Designing a minibinder against glutamyl-Q tRNA(Asp) synthetase

An arginine in a loop marks this site on the target, glutamyl-Q tRNA(Asp) synthetase from Pseudomonadota. It offers a partner a charged tip, a long aliphatic stem and a backbone open to hydrogen bonding. Every structure and binding effect described here comes from computational prediction, and none is an experimental result.

Target sequence: MAYRGRFAPSPTGPLHFGSLVAALASWLDARAHDGTWLVRIEDIDPLREAPGAAQRILNTLAAHRLVPDELPWYQSQRSEAYDAALAQLRQAGRLYPCPCSRSELNAHGGQHPRHCRERPDWNQPEPFALRFPVEAHDGHWYDRVLGEQPLRLVREKDDAVLRRKEGFYAYHLAVVVDDIAQGINQVVRGQDLADLTPTHLCLYDALEETPPTYLHFPVVCNERGQKLSKQAGASAIDDTMAPRNISQALTALAHRPPGNLNEGPVEKQLEWAVSHWDPDRLRRA

Starting binder, 86 residues: GDMRLEFEVNGKRFVATFDKRRGTIELRDENGEVLLTLRLKKRVQENAEKAMELIAQLTRFAESIPDPEERKRLYEYIGSQLQRRY

The two are predicted to dock like this:
């Protein structure tokens, strides 16, 4: 099967350095396999969307020569696919309505005081969330960087929300449905998302689809091991500094380019990076 | 058949055309100069319209680059990257 991978940012603001590293890692892995690399704008929560962020993200990718192979998708245009998947899960007995609040569940150790899973009431008035029931698992999954990982879920406690009470589709549903629809067979993302993989694997199984192979690269850190997330002081990528941004992102991925490539051009930095891409280096962060 | 997509960026006109006989997409500026060429494999020619839309989107960014020589290199790079897929 031909390699199909993607970068799937949420348009909550312009790209920051950690997001650029994610885009670059997924792009490099695709190009090293002569594969397809896609971009999907995950604009499923209009309350969190920043005006103009999607276009700014696409502009930053282009400035860094990370060119998508197909027209980018927008999840805001995909509600029919998400509703179809929810209907499929409901028909299979793999969906239940849940009016419990987050604070209410936390107060009960993650258990549902209304017994939503055991006594689903589809006739109750809105609002209610739609949850995906999981069973206890004692299995494994394999990550190309992390190696063998436990597939561990706790019945009821780990029953993920697929549609929020407000009617917004949850990340878990949208990411799996659209990765299936786009034929994604390789998912490259930060290790901060690795713990979501068991839920996603169970969703693939419930939807009767083959899951992708996963690669979770290390969280981006400074030279002292501190995370470079969107905590205090994080700033948008400066597109006029693309060669330096790429050199820094490659270094963060344990692929420090030769000194003569530190200032670009970006095309040559990427050419070098593709030919030297070795995911095994990501294990020794 | 043949397809044509006209669009405007920063007051400049661009035309992307698909020639079914040759299986090629060409992007031209307002002076008729070819900025990039994409030769579609037979099995993906049904995707010609979406490829032209992607090219139009990428043209909007390329035309924000003020240096003509850098802009030319970007068009060549875009063509080479899309050619891997098509």
């Amino acid at each position: 099967m031909a390699y199909r991978g993607r970068f799937a940012p949420s348009p909550t603001g312009p790209l920051h350095f950690g997001s650029l590293v994610a885009a670059l890692a997924s792009w490099l892995d695709a190009r090293a396999h002569d594969g397809t690399w896609l971009v999907r704008i995950e604009d499923i929560d209009p309350l969190r969307e920043a005006p103009g962020a999607a276009q700014r993200i696409l502009n930053t990718l282009a400035a860094h020569r990370l060119v998508p192979d197909e027209l980018p998708w927008y999840q805001s245009q995909r509600s029919e696919a998400y509703d179809a998947a929810l209907a499929q899960l409901r028909q299979a007995g793999r969906l239940y309505p849940c009016p419990c609040s987050r604070s209410e569940l936390n107060a009960h150790g993650g258990q549902h005081p209304r017994h939503c899973r055991e006594r689903p009431d589809w006739n109750q008035p809105e609002p209610f969330a739609l949850r995906f029931p999981v069973e206890a698992h004692d299995g494994h999954w394999y990550d190309r960087v992390l190696g063998e990982q436990p597939l561990r879920l706790v019945r009821e406690k780990d029953d993920a929300v697929l549609r929020r009470k407000e009617g917004f589709y949850a990340y878990h549903l949208a990411v799996v449905v659209d990765d299936i629809a786009q034929g994604i067979n390789q998912v490259v993302r930060g290790q901060d998302l690795a713990d979501l993989t068991p839920t996603h694997l169970c969703l693939y199984d419930a939807l009767e689809e083959t899951p992708p192979t996963y690669l979770h690269f290390p969280v981006v850190c400074n030279e002292r091991g501190q995370k470079l997330s969107k905590q205090a002081g994080a700033s948008a990528i400066d597109d006029t500094m693309a060669p330096r941004n790429i050199s820094q992102a490659l270094t963060a991925l344990a692929h420090r380019p030769p000194g003569n490539l530190n200032e670009g051009p970006v095309e040559k930095q990427l050419e070098w990076a593709v030919s030297h891409w070795d995911p095994d280096r990501l294990r020794r962060a | 058949g043949d397809m044509r997509l006209e669009f405007e960026v920063n007051g400049k006109r661009f035309v992307a055309t698909f020639d079914k006989r040759r299986g090629t997409i060409e992007l031209r500026d307002e002076n008729g100069e070819v900025l990039l060429t994409l030769r579609l494999k037979k099995r993906v020619q049904e995707n010609a319209e979406k490829a032209m839309e992607l090219i139009a989107q990428l043209t909007r960014f390329a035309e924000s680059i003020p240096d003509p020589e850098e802009r030319k290199r970007l068009y060549e790079y875009i063509g080479s990257q899309l050619q891997r897929r098509y």

The arginine is target R65. The binder meets it with its second helix, while its first helix lies along the target between A62 and P72. Each mutant is made from the incumbent, meaning the best design so far, and compared with it.

Y77T replaces a tyrosine in the binder's second helix that hydrogen-bonds to the backbone of target R65 and rests against R65, V67 and E267. The mutant is expected to be a much weaker binder and is dropped. Threonine reaches only target V67, and the binder moves on the site. A short, branched side chain probably cannot fill the space the ring occupies.

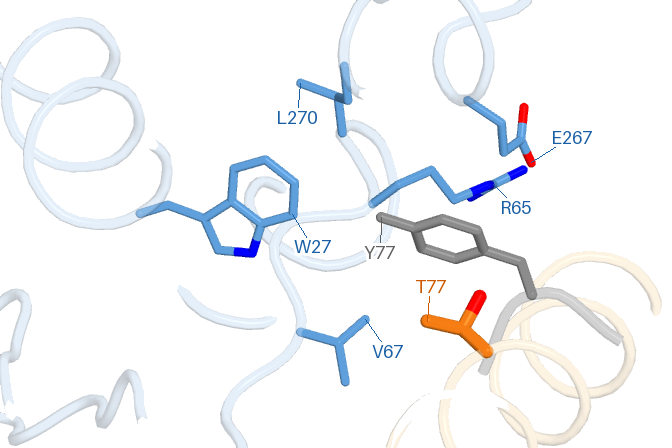
Y77T beside target W27, R65, V67, E267 and L270, with the old side chain in gray, the new one in orange and target residues in blue. In every panel, a dashed line is a polar contact in that particular model; the description keeps to bonds found in a majority of the models.

L58V shortens a leucine in the binder's first helix that only grazes target V67. A weaker binder is expected, so leucine stays. Valine makes no lasting contact, and binder L54 loses touch with target L71. Shorter reach or valine's poorer fit to a helix may be responsible.

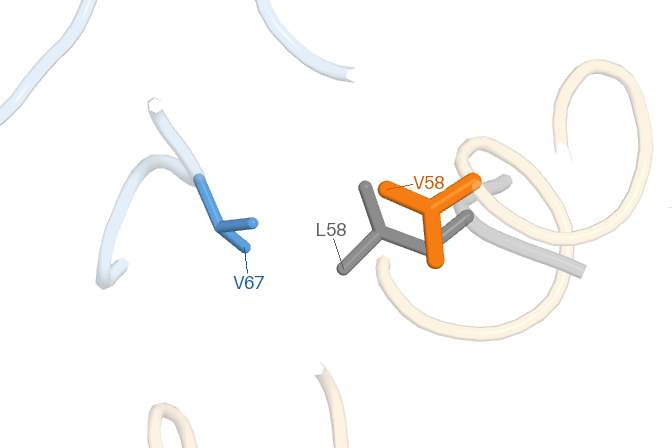
Binder edit L58V with target V67.

Q81W puts tryptophan in place of a second-helix glutamine that hydrogen-bonds to target R31 and touches V67. This mutant is expected to be a far weaker binder and is discarded. It cannot be placed reliably on the target, so there are no new contacts to read. The indole may be too bulky for this spot.

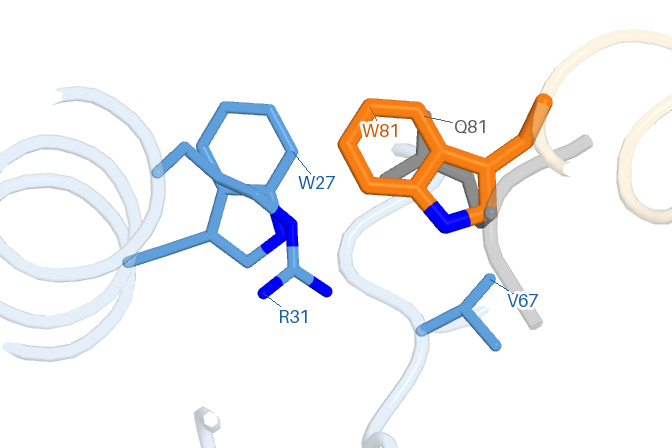
Q81W with target W27, R31 and V67.

Q81D exchanges the same glutamine, the partner of target R31 and V67, for a shorter, acidic residue. The result is expected to be a weaker binder, and glutamine is retained. Aspartate forms a salt bridge with target R31 but also sits near the like charge of target D69, and the bridge from binder E70 to target R65 disappears. These costs plausibly outweigh the new pairing.

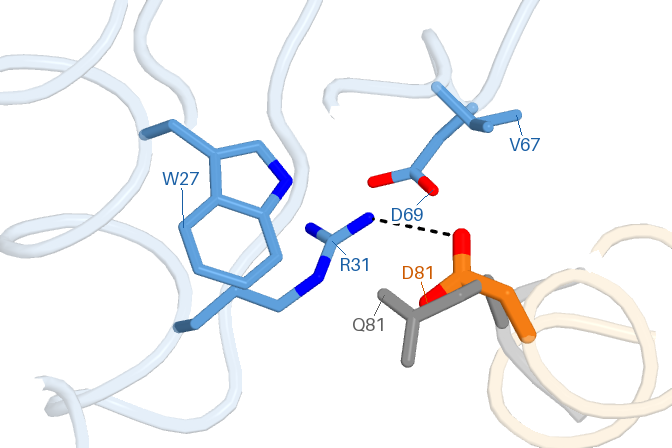
Q81D with target W27, R31, V67 and D69.

Y77E swaps the binder ring lying against target R65, V67 and E267 for glutamate. It is expected to give a weaker binder and is not kept. Glutamate still touches target R65 and E267, but the backbone hydrogen bond is gone. Repulsion from E267 probably adds to the cost of losing the ring.

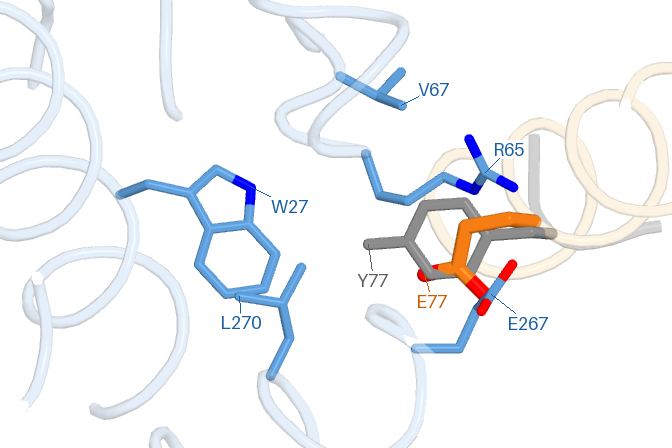
Y77E with target W27, R65, V67, E267 and L270.

Y86L changes the binder's last residue, a loop tyrosine that hydrogen-bonds to the backbone of target D69. The expectation is a much weaker binder, so tyrosine remains. Leucine finds no stable partner, and the binder settles differently, with its F61 now against target V67 and P68. The tyrosine seems to pin this end of the interface.

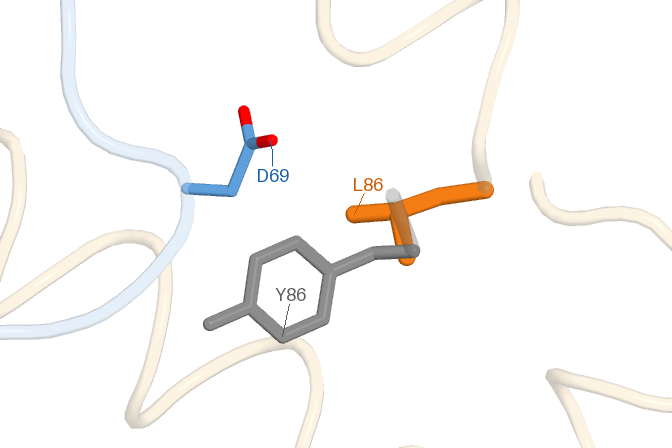
Y86L with target D69.

Y77Q substitutes glutamine for the binder tyrosine that covers target R65, V67 and E267. This too is expected to be a weaker binder, leaving the incumbent unchanged. Glutamine preserves the hydrogen bond to the target R65 backbone, yet the packing is lost and the binder changes position. That suggests the bond cannot stand in for the ring's broad surface.

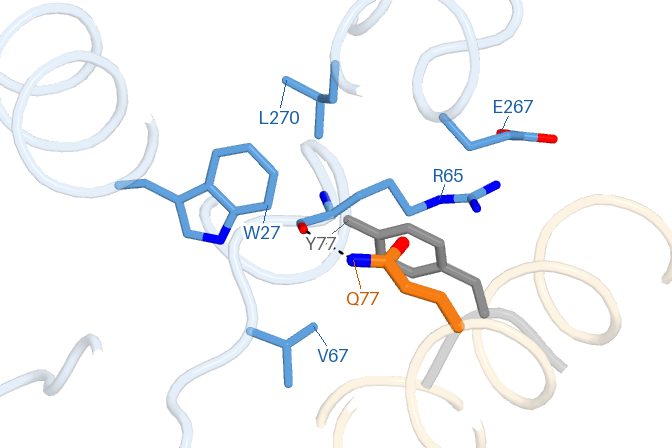
Y77Q with target W27, R65, V67, E267 and L270.

Q57H alters a first-helix glutamine that leans on target P72. The mutant is expected to be a stronger binder and becomes the incumbent. Histidine contacts both L71 and P72 of the target, while binder E53 and L54 give up their packing against L71. A flat ring probably covers this nonpolar stretch of loop better than a flexible amide does.

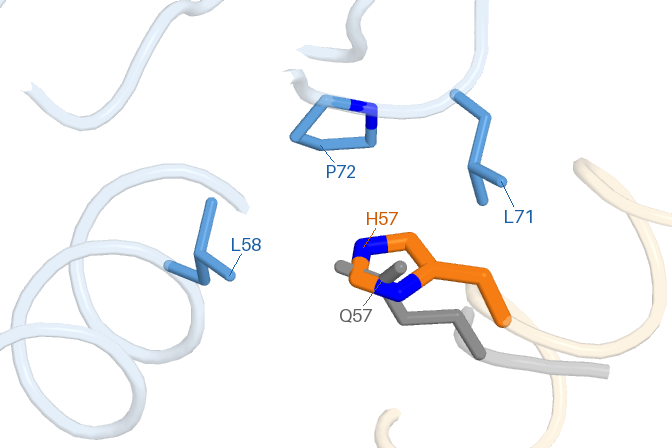
Q57H with target L58, L71 and P72.

R85N replaces a second-helix arginine that touches target D69 and forms a salt bridge with target E70, close to the positive charge of target R4. It is expected to be about as strong a binder as the incumbent and is not adopted. Asparagine hydrogen-bonds to target T36 and D69. Those bonds and relief from repulsion may roughly repay the lost salt bridge.

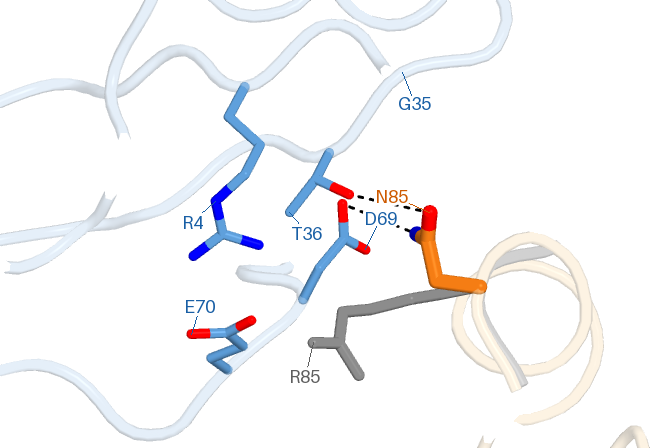
R85N with target R4, G35, T36, D69 and E70.

Y77F and R85K come together. The binder's tyrosine bonds to the target R65 backbone and touches R65, V67 and E267, while its arginine lies against target D69 and pairs with target E70. Expected binding is essentially unchanged, and neither edit is carried forward. Phenylalanine keeps the packing without the hydrogen bond, and lysine keeps both the salt bridge and the proximity to target R4. Unless the edits offset each other, the ring at binder position 77 matters more than its hydroxyl.

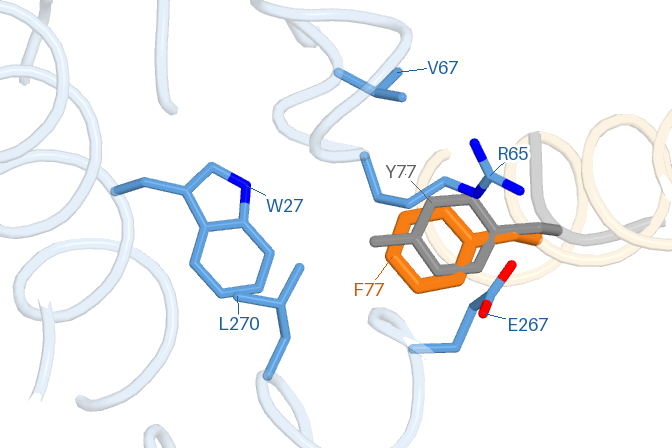
Y77F with target W27, R65, V67, E267 and L270.

L74M and R85Q change two second-helix residues, a leucine resting on target R65 and the arginine beside target R4, D69 and E70. Together they are expected to make a stronger binder, and both join H57 in the incumbent. Methionine stays on target R65, while glutamine hydrogen-bonds to target T36 and lies against T36 and D69. Methionine may mold better to the stem of R65, and a neutral amide may suit a patch of mixed charge, but neither edit is tested alone, so the credit belongs to the pair.

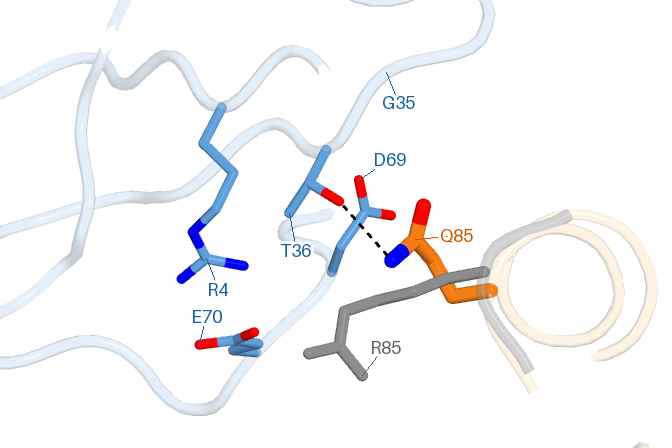
R85Q with target R4, G35, T36, D69 and E70.

E53S trims a first-helix glutamate that now only brushes target L71. The mutant is expected to be neither a stronger nor a weaker binder, and glutamate stays. Serine is just as marginal against L71, although binder R84 gains a hydrogen bond to the backbone of target G35. Binder position 53 appears to be peripheral.

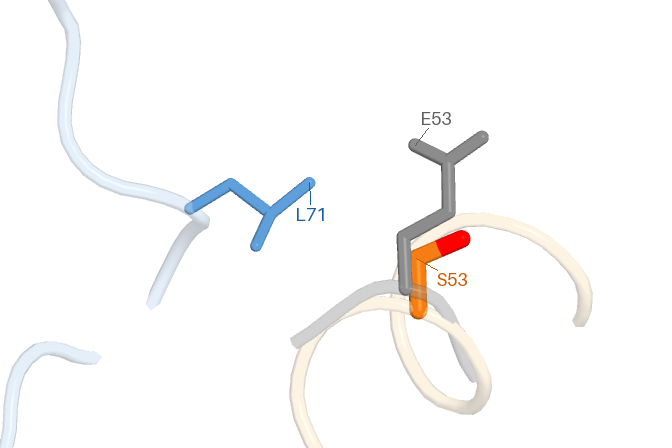
E53S with target L71.

M74W enlarges the binder methionine that lies on target R65. A binder of similar strength is expected, so methionine is kept. Tryptophan spreads across target A62, R65 and V67. The contacts do not explain why this wider footprint brings no gain.

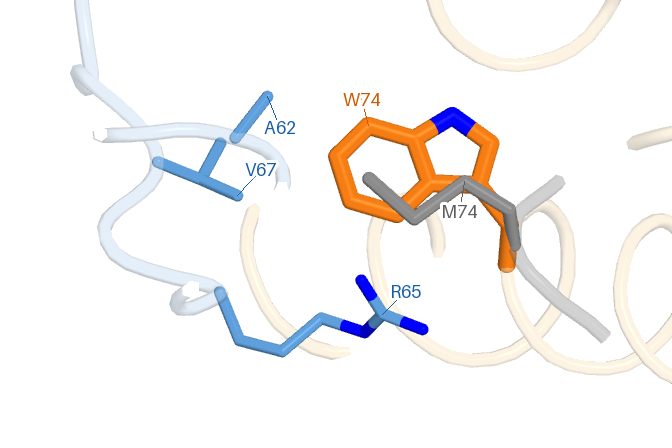
M74W with target A62, R65 and V67.

L54P introduces proline into the first helix, where leucine sits against target P68, D69 and E70. It is expected to be a far weaker binder and is set aside. No dependable arrangement of the complex emerges. Proline lacks the backbone NH that a helix needs, so it probably distorts the helix as well as removing the leucine's packing.

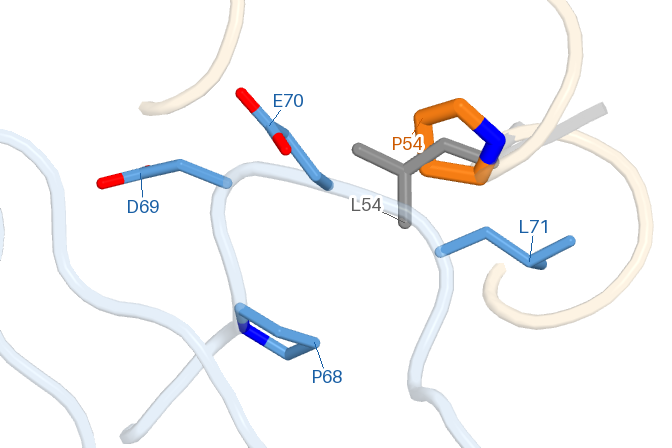
L54P, overlaid on the earlier design's pose, with target P68, D69, E70 and L71.

Y77W gives the binder a larger ring where tyrosine meets target R65, V67 and E267 and bonds to the R65 backbone. This mutant is expected to be a stronger binder and takes over as the incumbent. Tryptophan retains that bond and the contacts with R65 and E267, and leaves V67 while reaching target W27, L270 and E271. The first helix also adjusts, with binder L54 meeting target L71 and binder L58 meeting target P68. The indole likely helps by filling more of the space between the target's loop and its neighboring helices while still donating a hydrogen bond.

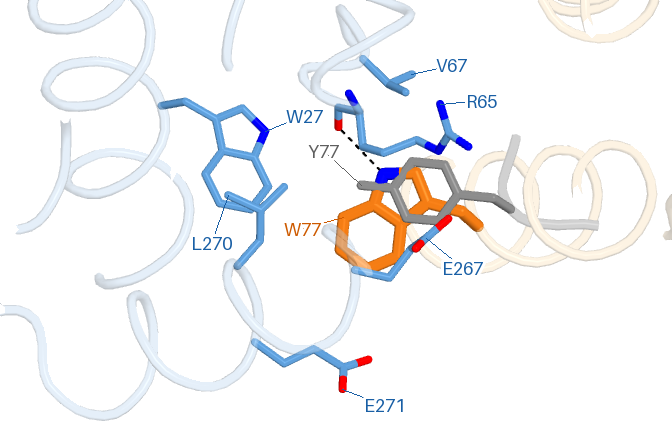
Y77W with target W27, R65, V67, E267, L270 and E271.

The best design overall carries Q57H, L74M, Y77W and R85Q. It is expected to be a much stronger binder than the starting design, and its interface is predicted with confidence.

Final sequence: GDMRLEFEVNGKRFVATFDKRRGTIELRDENGEVLLTLRLKKRVQENAEKAMELIAHLTRFAESIPDPEERKRMYEWIGSQLQRQY

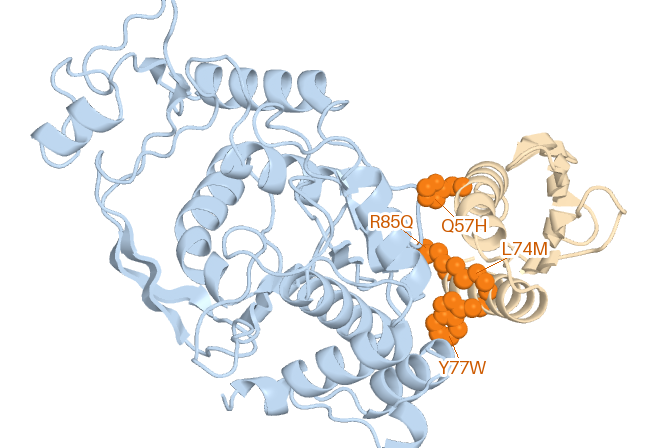
The whole final complex, with the target in pale blue, the binder in pale orange and the side chains that differ from the start as orange spheres.

The predictions favor a large aromatic residue at binder position 77, with tryptophan the best of those tried, set against target R65 and reaching W27 and the helix bearing E267. Along the same binder helix, they favor glutamine at 81 to bond with target R31, and methionine at 74 in combination with glutamine at 85, though tryptophan serves about as well at 74. Binder E70 and R84 supply salt bridges to target R65 and D34, but no edit tests their worth. On the first helix, leucines at 54 and 58 and histidine at 57 suit the target loop from V67 to P72, and a terminal tyrosine at 86 holds the backbone of target D69. The predictions argue against small or flexible polar side chains at binder position 77, tryptophan or aspartate at 81, proline at 54, valine at 58 and leucine at 86.